# Substitutions in a nanobody designed against a transcriptional regulator

Our target is a transcriptional regulator, or possibly one domain of it: MTEKSYAEMTEQELREEIARLKEKARKAEQLGIVNEYAVYERKATMAAAYLIDPGTIVKGELYRIDGAPGEFFKVEYLKGRFAWGYRLGGERFEEALPISILLPMKAGK

Our starting nanobody, numbered sequentially along the chain, is: QLQLVESGGGLVQAGGSMRLSCAASRNVALLVVGWHRQAPGKQRELVAKISNGGTNYADSVKGRFTISRDNTKNTVYLQMNSLKVEDTAVYYCAAQPEFSHYRYWGQGTQVTVSS

Backbone model:
């Protein structure tokens, strides 16, 4: 059977898949099964990136990182559903983060 | 519940080498594992990380430090060569799911580099 990619899913299919993956991640975390938790969290994060218009992420801007309070990410460029850049507060480590975990510095303004 | 325990720290002369070990209580092959350090009066900083996508290093340690992983022993290593006095710090092993933050931390091991 051919597995449907996130890019091929409708918004409703993505939301249903995210809910299923988050439930699996929650159960794995409760049971202490760290590798399963990591897989389901990664998949849910990737699926969520397909619900977000990449055009809403601005090059050169700082973002908070969902789940990482006190950490900030400077976006250098976008590629697909990933923002490439680096976290502040140390030496520069270039990395790609899915746009689904980037939060604006000032919500709601 | 994941526990991380660092070992291998101590006193070393500048120019010397040291290998740190991070023993995990569970398999961490699918997690990102990083070595961080914190010198007195400074913020904790990432110096090396390993994931299924490869390794990455802070510029200050490139060419001198090598991170590696032995999944059969649930252990991640940091080989530190050509040590400098400024490498003196408490070194922490930490792990995270990909695209997240370091959620699991060891208690640290002291590395002191003397001139």
């Amino acid at each position: 059977m051919t597995e449907k990619s996130y890019a091929e899913m409708t918004e409703q299919e993505l939301r249903e898949e995210i809910a299923r993956l988050k439930e699996k991640a929650r159960k794995a975390e409760q049971l202490g099964i760290v590798n399963e938790y990591a897989v389901y969290e990664r998949k849910a994060t990737m699926a969520a990136a397909y619900l977000i218009d990449p055009g809403t992420i601005v090059k050169g801007e700082l973002y908070r990182i969902d789940g990482a309070p006190g950490e900030f990410f400077k976006v250098e460029y976008l590629k697909g559903r990933f923002a490439w850049g680096y976290r502040l507060g140390g030496e520069r480590f270039e990395e790609a983060l899915p746009i689904s975990i980037l939060l604006p510095m000032k919500a709601g303004k | 519940q994941l526990q991380l325990v660092e070992s291998g720290g101590g006193l070393v002369q500048a120019g010397g080498s040291m290998r740190l070990s991070c023993a995990a209580s569970r398999n961490v092959a699918l997690l990102v594992v990083g070595w961080h350090r914190q010198a007195p009066g400074k913020q904790r900083e990432l110096v090396a990380k390993i994931s299924n996508g490869g390794t990455n290093y802070a510029d200050s340690v490139k060419g001198r430090f090598t991170i590696s992983r032995d999944n059969t022993k649930n252990t991640v290593y940091l080989q530190m060569n050509s040590l400098k006095v400024e490498d003196t710090a408490v070194y922490y092993c930490a792990a995270q799911p990909e695209f997240s933050h370091y959620r699991y931390w060891g208690q640290g091991t002291q590395v002191t580099v003397s001139s």

None of these binders has been made or tested, so every structure and binding effect here is a prediction.

## 1. F to L at position 99

We begin in the binder's CDR3 with F to L at position 99, which is predicted to be harmful. The phenylalanine rests against the target's R42, F82 and P98. With leucine, the complex cannot be modelled reliably, so we have no new contacts to inspect. Perhaps this patch needs the broad face of an aromatic ring.

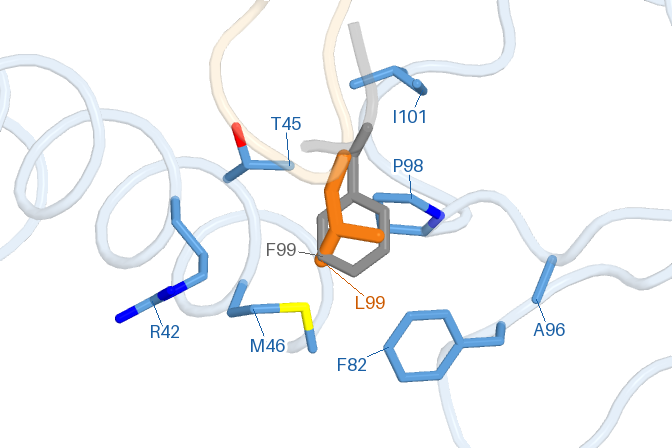
F to L at position 99, with the old side chain in gray, the new one in orange, and target residues including R42, F82 and P98 in blue. The close-ups each come from a single predicted structure, whose polar contacts are dashed; the text goes by what most predictions agree on, which may be fewer bonds.

## 2. F to Y at position 99

Now take F to Y at position 99: predicted affinity stays about the same. Tyrosine keeps the contacts with the target's R42, F82 and P98 and also reaches its M46. Set beside leucine, this suggests that the ring matters and the hydroxyl adds little. The parent sequence, our best design so far, keeps F99.

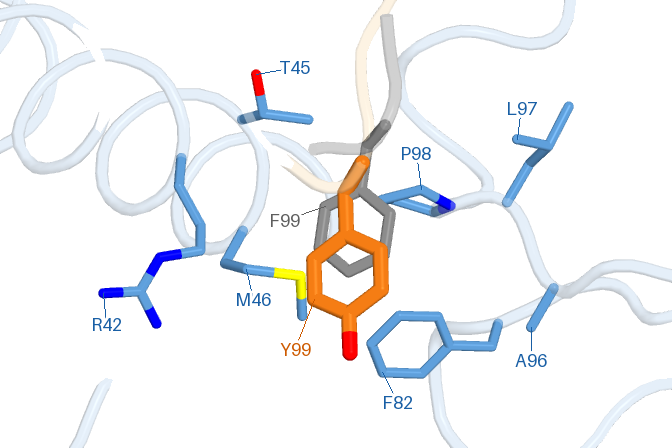
F to Y at position 99, among target residues R42, M46, F82 and P98.

## 3. A to F at position 58

Over in CDR2, A to F at position 58 is predicted to be harmless, though no improvement. Alanine touches both E91 and F93 in a target loop. Phenylalanine touches only E91, while the binder's K49 picks up contact with F93. The extra bulk seems merely to redistribute contacts, and alanine stays.

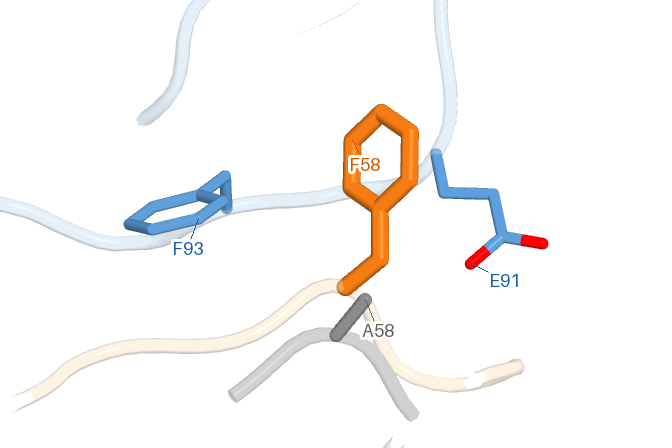
A to F at position 58, beside target residues E91 and F93.

## 4. H to P at position 101

With H to P at position 101 in CDR3, predicted affinity falls. Histidine lies against the target's G67 and A68 and hydrogen bonds to the G67 backbone. The proline variant has no dependable placement on the target. Proline cannot donate a hydrogen bond and it restricts the backbone, and either could be responsible.

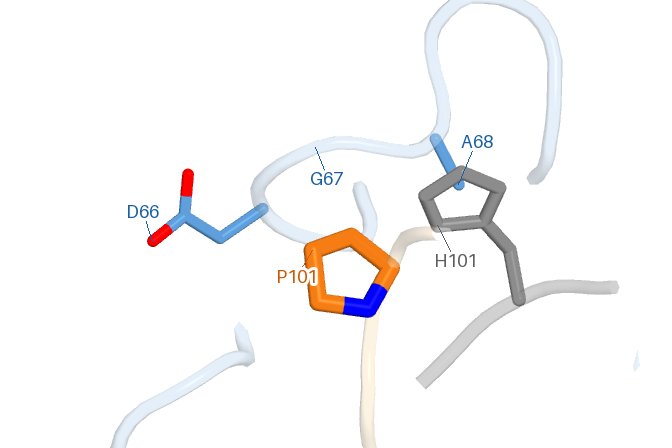
H to P at position 101, near target residues D66, G67 and A68.

## 5. S to G at position 100

Next door is S to G at position 100, and predicted affinity rises sharply. Both residues hydrogen bond through their backbone to the target's R87, so the differences lie elsewhere. The binder's L31 gains contact with target N35, its Q43 meets target G89, and its E45 bonds to the backbone of target E91. Some contacts go, including a salt bridge from binder E98 to target R42.

Glycine allows backbone angles that serine disfavors, which may let the nanobody settle more comfortably. G100 enters the parent sequence.

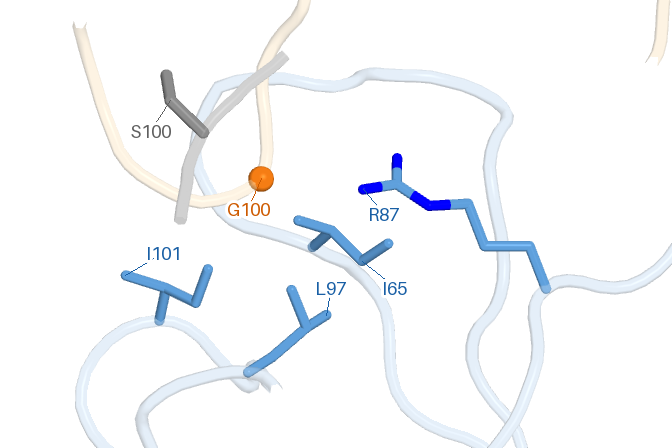
S to G at position 100, with target residues I65, R87, L97 and I101.

## 6. L to Y at position 30

We move to CDR1, where the variant with L to Y at position 30 is expected to be a much weaker binder. Like leucine, tyrosine touches the target's N35 and bonds to it through the backbone. But the contacts that the binder's L31, Q43 and E45 gained in the previous step vanish, while others appear. A bulky ring against this target helix may shift the whole nanobody.

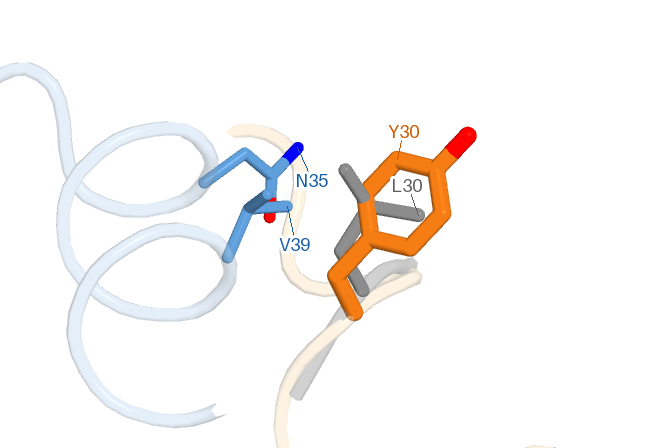
L to Y at position 30, beside target residues N35 and V39.

## 7. V to I at position 28

Also in CDR1, V to I at position 28 is predicted to be helpful. Valine only grazes the target's N35, and isoleucine only brushes its V34 and N35. Elsewhere, the backbone of binder A29 gains a hydrogen bond to N35, and binder F99 regains contact with target F82. The benefit is probably indirect, with the extra carbon adjusting how the loop sits. We carry I28 forward.

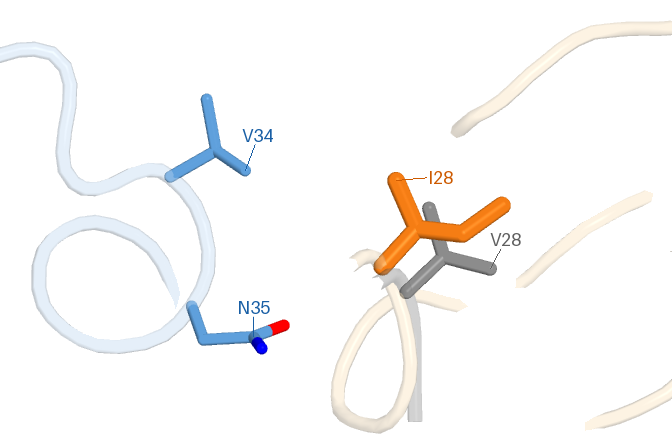
V to I at position 28, near target residues V34 and N35.

## 8. N to Y at position 56

For N to Y at position 56 in CDR2, the predicted effect is strongly negative. Asparagine sits against the target's F93 and hydrogen bonds to the backbone of its E94. Tyrosine yields no trustworthy complex, so we can only suspect that it is too long to take over that close-range bond.

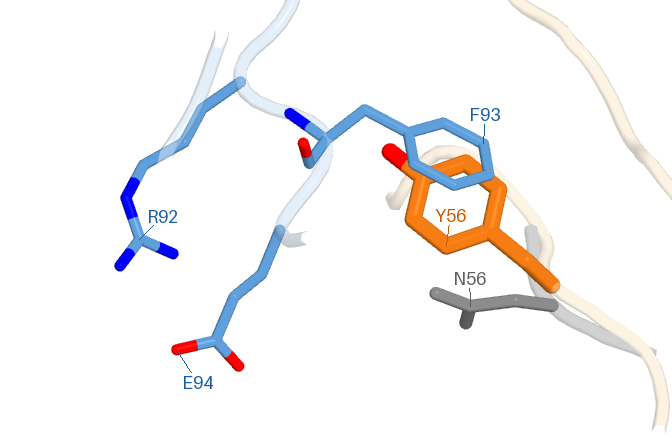
N to Y at position 56, with the variant laid onto the earlier design's pose beside target residues R92, F93 and E94.

## 9. N to Y at position 27

Back in CDR1, N to Y at position 27 is predicted to be harmful. Asparagine hydrogen bonds to the target's N35 through both backbone and side chain, whereas tyrosine keeps only the backbone bond. Losing the pairing of amides is a plausible cost, which a new contact between binder L2 and target V34 apparently does not repay.

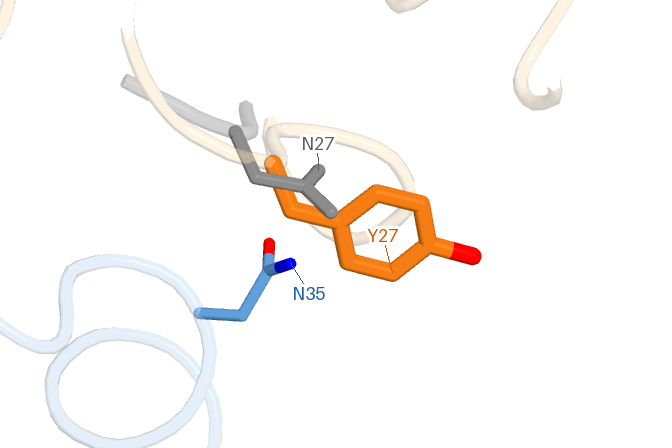
N to Y at position 27, next to target residue N35.

## 10. Q to K at position 96

This step brings Q to K at position 96 in CDR3, and predicted affinity falls steeply. Glutamine hydrogen bonds to the target's R42 through backbone and side chain. Lysine loses those bonds and puts a positive charge close to the target's R87. Repulsion is a likely contributor, and the binder's L31 also comes away from target N35 and A38.

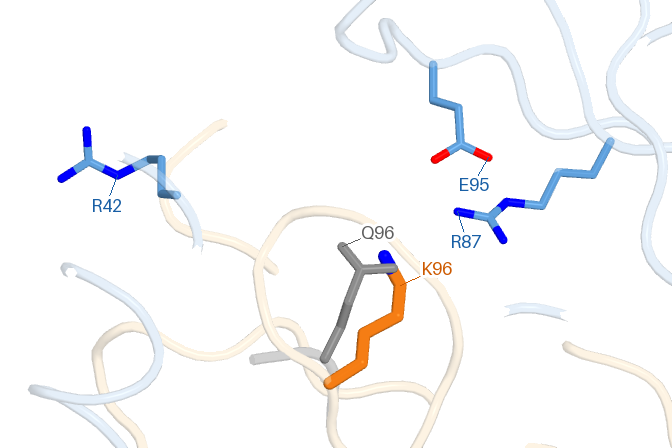
Q to K at position 96, with target residues R42, R87 and E95.

## 11. N to L at position 56

What about N to L at position 56? We expect a much weaker binder. Leucine is close to asparagine in size and still touches the target's F93, but its side chain cannot hydrogen bond to the backbone of target E94. Taken with tyrosine, this points to a need for the polar amide as well as a suitable size.

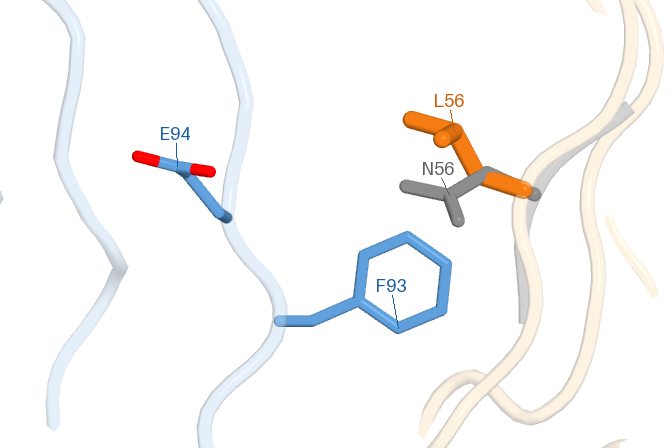
N to L at position 56, beside target residues F93 and E94.

## 12. P to D at position 97

In CDR3, P to D at position 97 is predicted to be very harmful. Proline nestles against Y37 and A38 on the target helix, and its backbone bonds to the target's R42. With aspartate, the binding arrangement is too uncertain to read. Plausibly, a flexible charged residue is a poor substitute for a rigid nonpolar ring here.

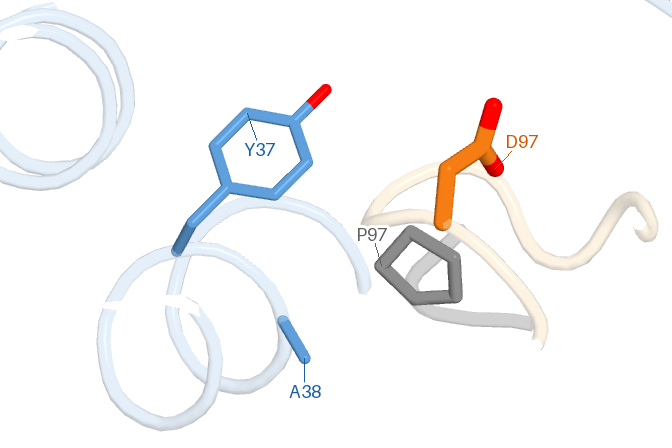
P to D at position 97, with the variant laid onto the earlier design's pose near target residues Y37 and A38.

## 13. Q to Y at position 96

The substitution of Q to Y at position 96 has a large negative predicted effect. Glutamine's hydrogen bonds to the target's R42 disappear, and tyrosine finds no lasting partner. The binder's N27 and L31 also lose contacts with target N35. Since tyrosine is uncharged, repulsion cannot be the whole story at this position; what it shares with lysine is the lost link to R42.

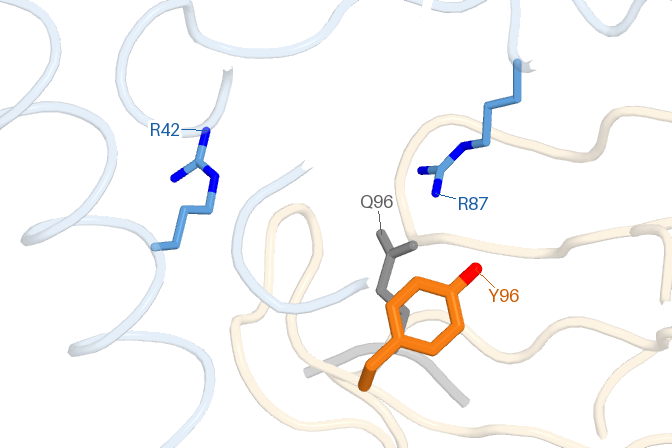
Q to Y at position 96, with target residues R42 and R87.

## 14. L to A at position 30

Returning to CDR1 for L to A at position 30, we see predicted affinity rise. Alanine gives up leucine's packing against the target's N35, keeps the backbone bond to it, and adds a backbone bond to the target's R42. The binder's V32 now meets R42 and its Y104 meets target V34, although its N27 trades hydrogen bonds with N35 for simple contact.

Recall tyrosine at this position: the predicted order is alanine, then leucine, then tyrosine. A smaller side chain seems to let the backbone approach the helix. A30 joins the parent sequence.

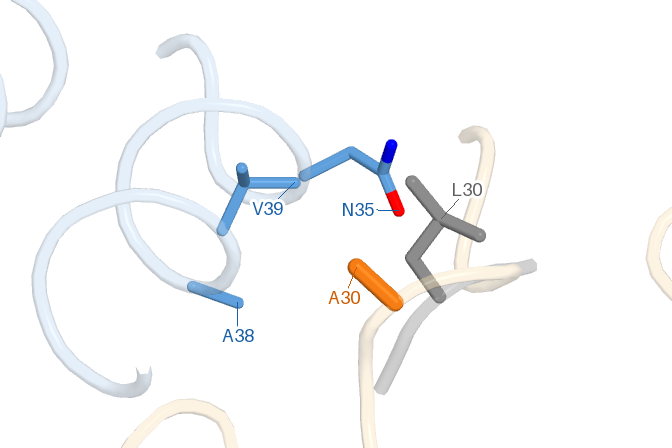
L to A at position 30, beside target residues N35, A38 and V39.

## 15. H to P at position 101

On this parent sequence, H to P at position 101 is predicted to be strongly harmful. Both residues touch the target's G67. Further off, however, the binder's V32 loses contact with target R42, and the backbones of its Q96 and P97 lose their bonds to that arginine. This suggests that proline here distorts CDR3.

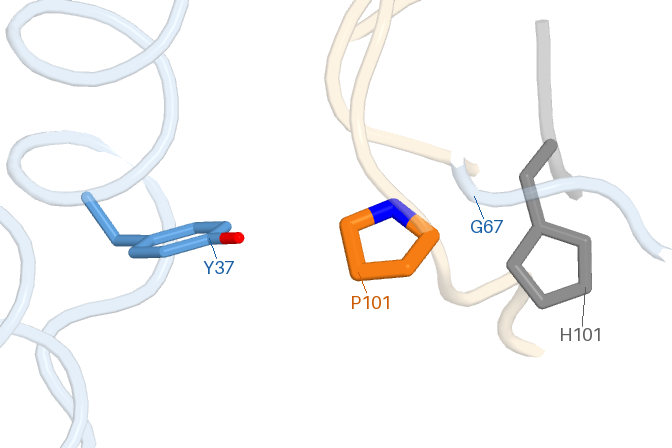
H to P at position 101, with the old binder laid onto the new pose near target residues Y37 and G67.

## 16. N to Y at position 56

We also revisit N to Y at position 56, and predicted affinity falls a long way. Asparagine still touches the target's F93 and bonds to the backbone of its E94, while the tyrosine variant again cannot be placed with confidence. The change in CDR1 does not appear to relax this preference in CDR2.

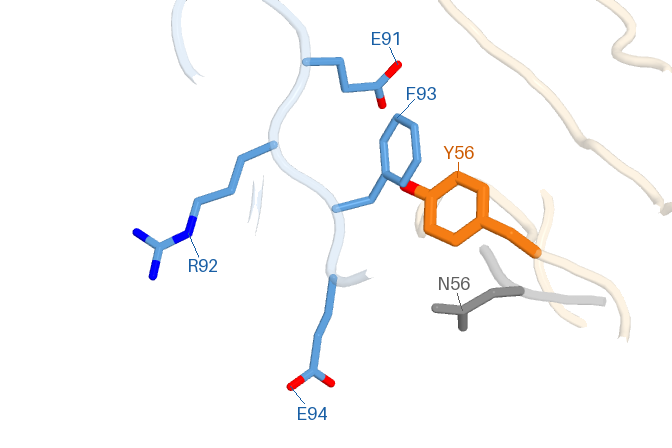
N to Y at position 56, with target residues E91, R92, F93 and E94.

## 17. P to G at position 97

The variant with P to G at position 97 is expected to be a far weaker binder. Proline touches the target's Y37 and bonds through its backbone to target R42; glycine makes no persistent contact. The binder's A30 and V32 also let go of R42, though its N27 recovers hydrogen bonds to target N35. With aspartate also disfavored, proline's shape and stiffness seem to be what counts.

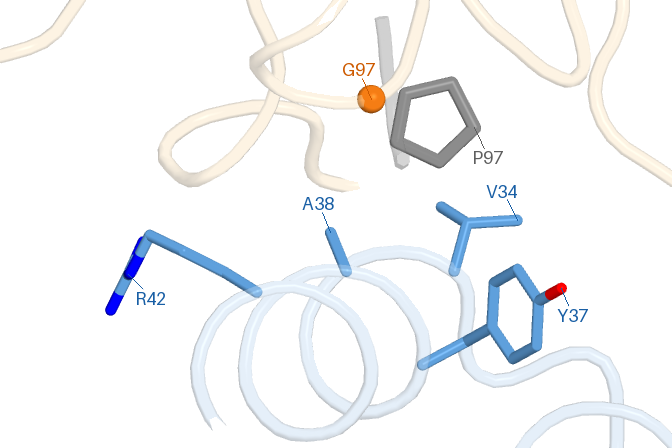
P to G at position 97, near target residues V34, Y37, A38 and R42.

## 18. Q to E at position 96

For Q to E at position 96, the predicted effect is about neutral. Glutamate keeps the backbone bond to the target's R42 and adds salt bridges with its R42 and R87. It also sits near the target's negative E95, and that repulsion, with the cost of stripping water from a charge, may cancel the gain. The parent sequence keeps glutamine.

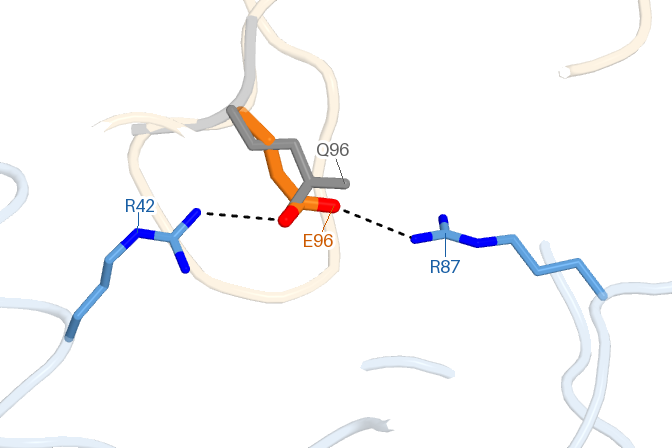
Q to E at position 96, beside target residues R42 and R87.

## 19. G to Y at position 100

With G to Y at position 100, we expect a weaker binder. Tyrosine preserves the backbone bond to the target's R87 and adds contacts with its G67 and I101. Yet the binder's A30 and V32 lose their links to target R42, and its N56 loses the bond to target E94. The ring seems to gain local contact at the expense of the wider fit.

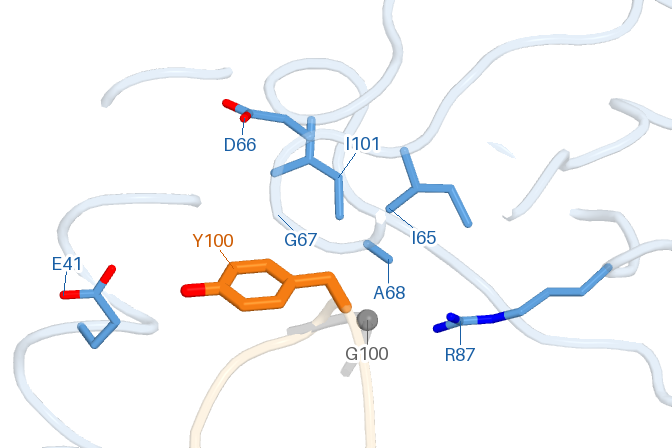
G to Y at position 100, among target residues including G67, R87 and I101.

## The best design and what this target favors

The best design of the series is: QLQLVESGGGLVQAGGSMRLSCAASRNIAALVVGWHRQAPGKQRELVAKISNGGTNYADSVKGRFTISRDNTKNTVYLQMNSLKVEDTAVYYCAAQPEFGHYRYWGQGTQVTVSS

It carries V to I at position 28, L to A at position 30 and S to G at position 100. Its interface is modelled with confidence, and it is expected to be a much stronger binder than the starting nanobody.

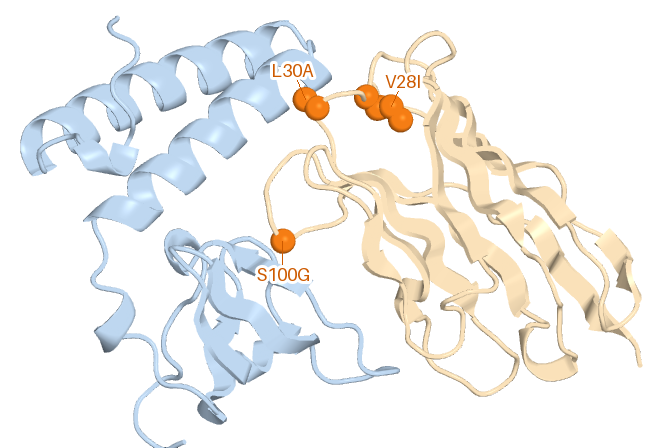
The whole final complex, with the target in pale blue, the binder in pale orange, and side chains that differ from the start as orange spheres.

So what do the predictions favor? First, they favor a binder backbone that can reach the target's side chains. Binder positions 29 and 30 bond this way to target N35, positions 30 and 96 to 98 to target R42, and position 100 to target R87. Small residues do best at 30 and 100, while isoleucine at 28 seems to help indirectly.

Second, they favor particular binder side chains: an aromatic ring at 99 against target R42, M46 and P98, proline at 97 against target Y37, and asparagine at 56 beside target F93 and E94. Position 96 accepts glutamine or glutamate, both of which keep the link to R42.

They disfavor tyrosine at binder positions 27, 30, 56, 96 and 100, leucine at 56 and 99, lysine at 96, aspartate or glycine at 97, and proline in place of histidine at 101. On this target, a side chain that adds contacts of its own is often predicted to do less good than one that leaves room for its neighbors to make theirs.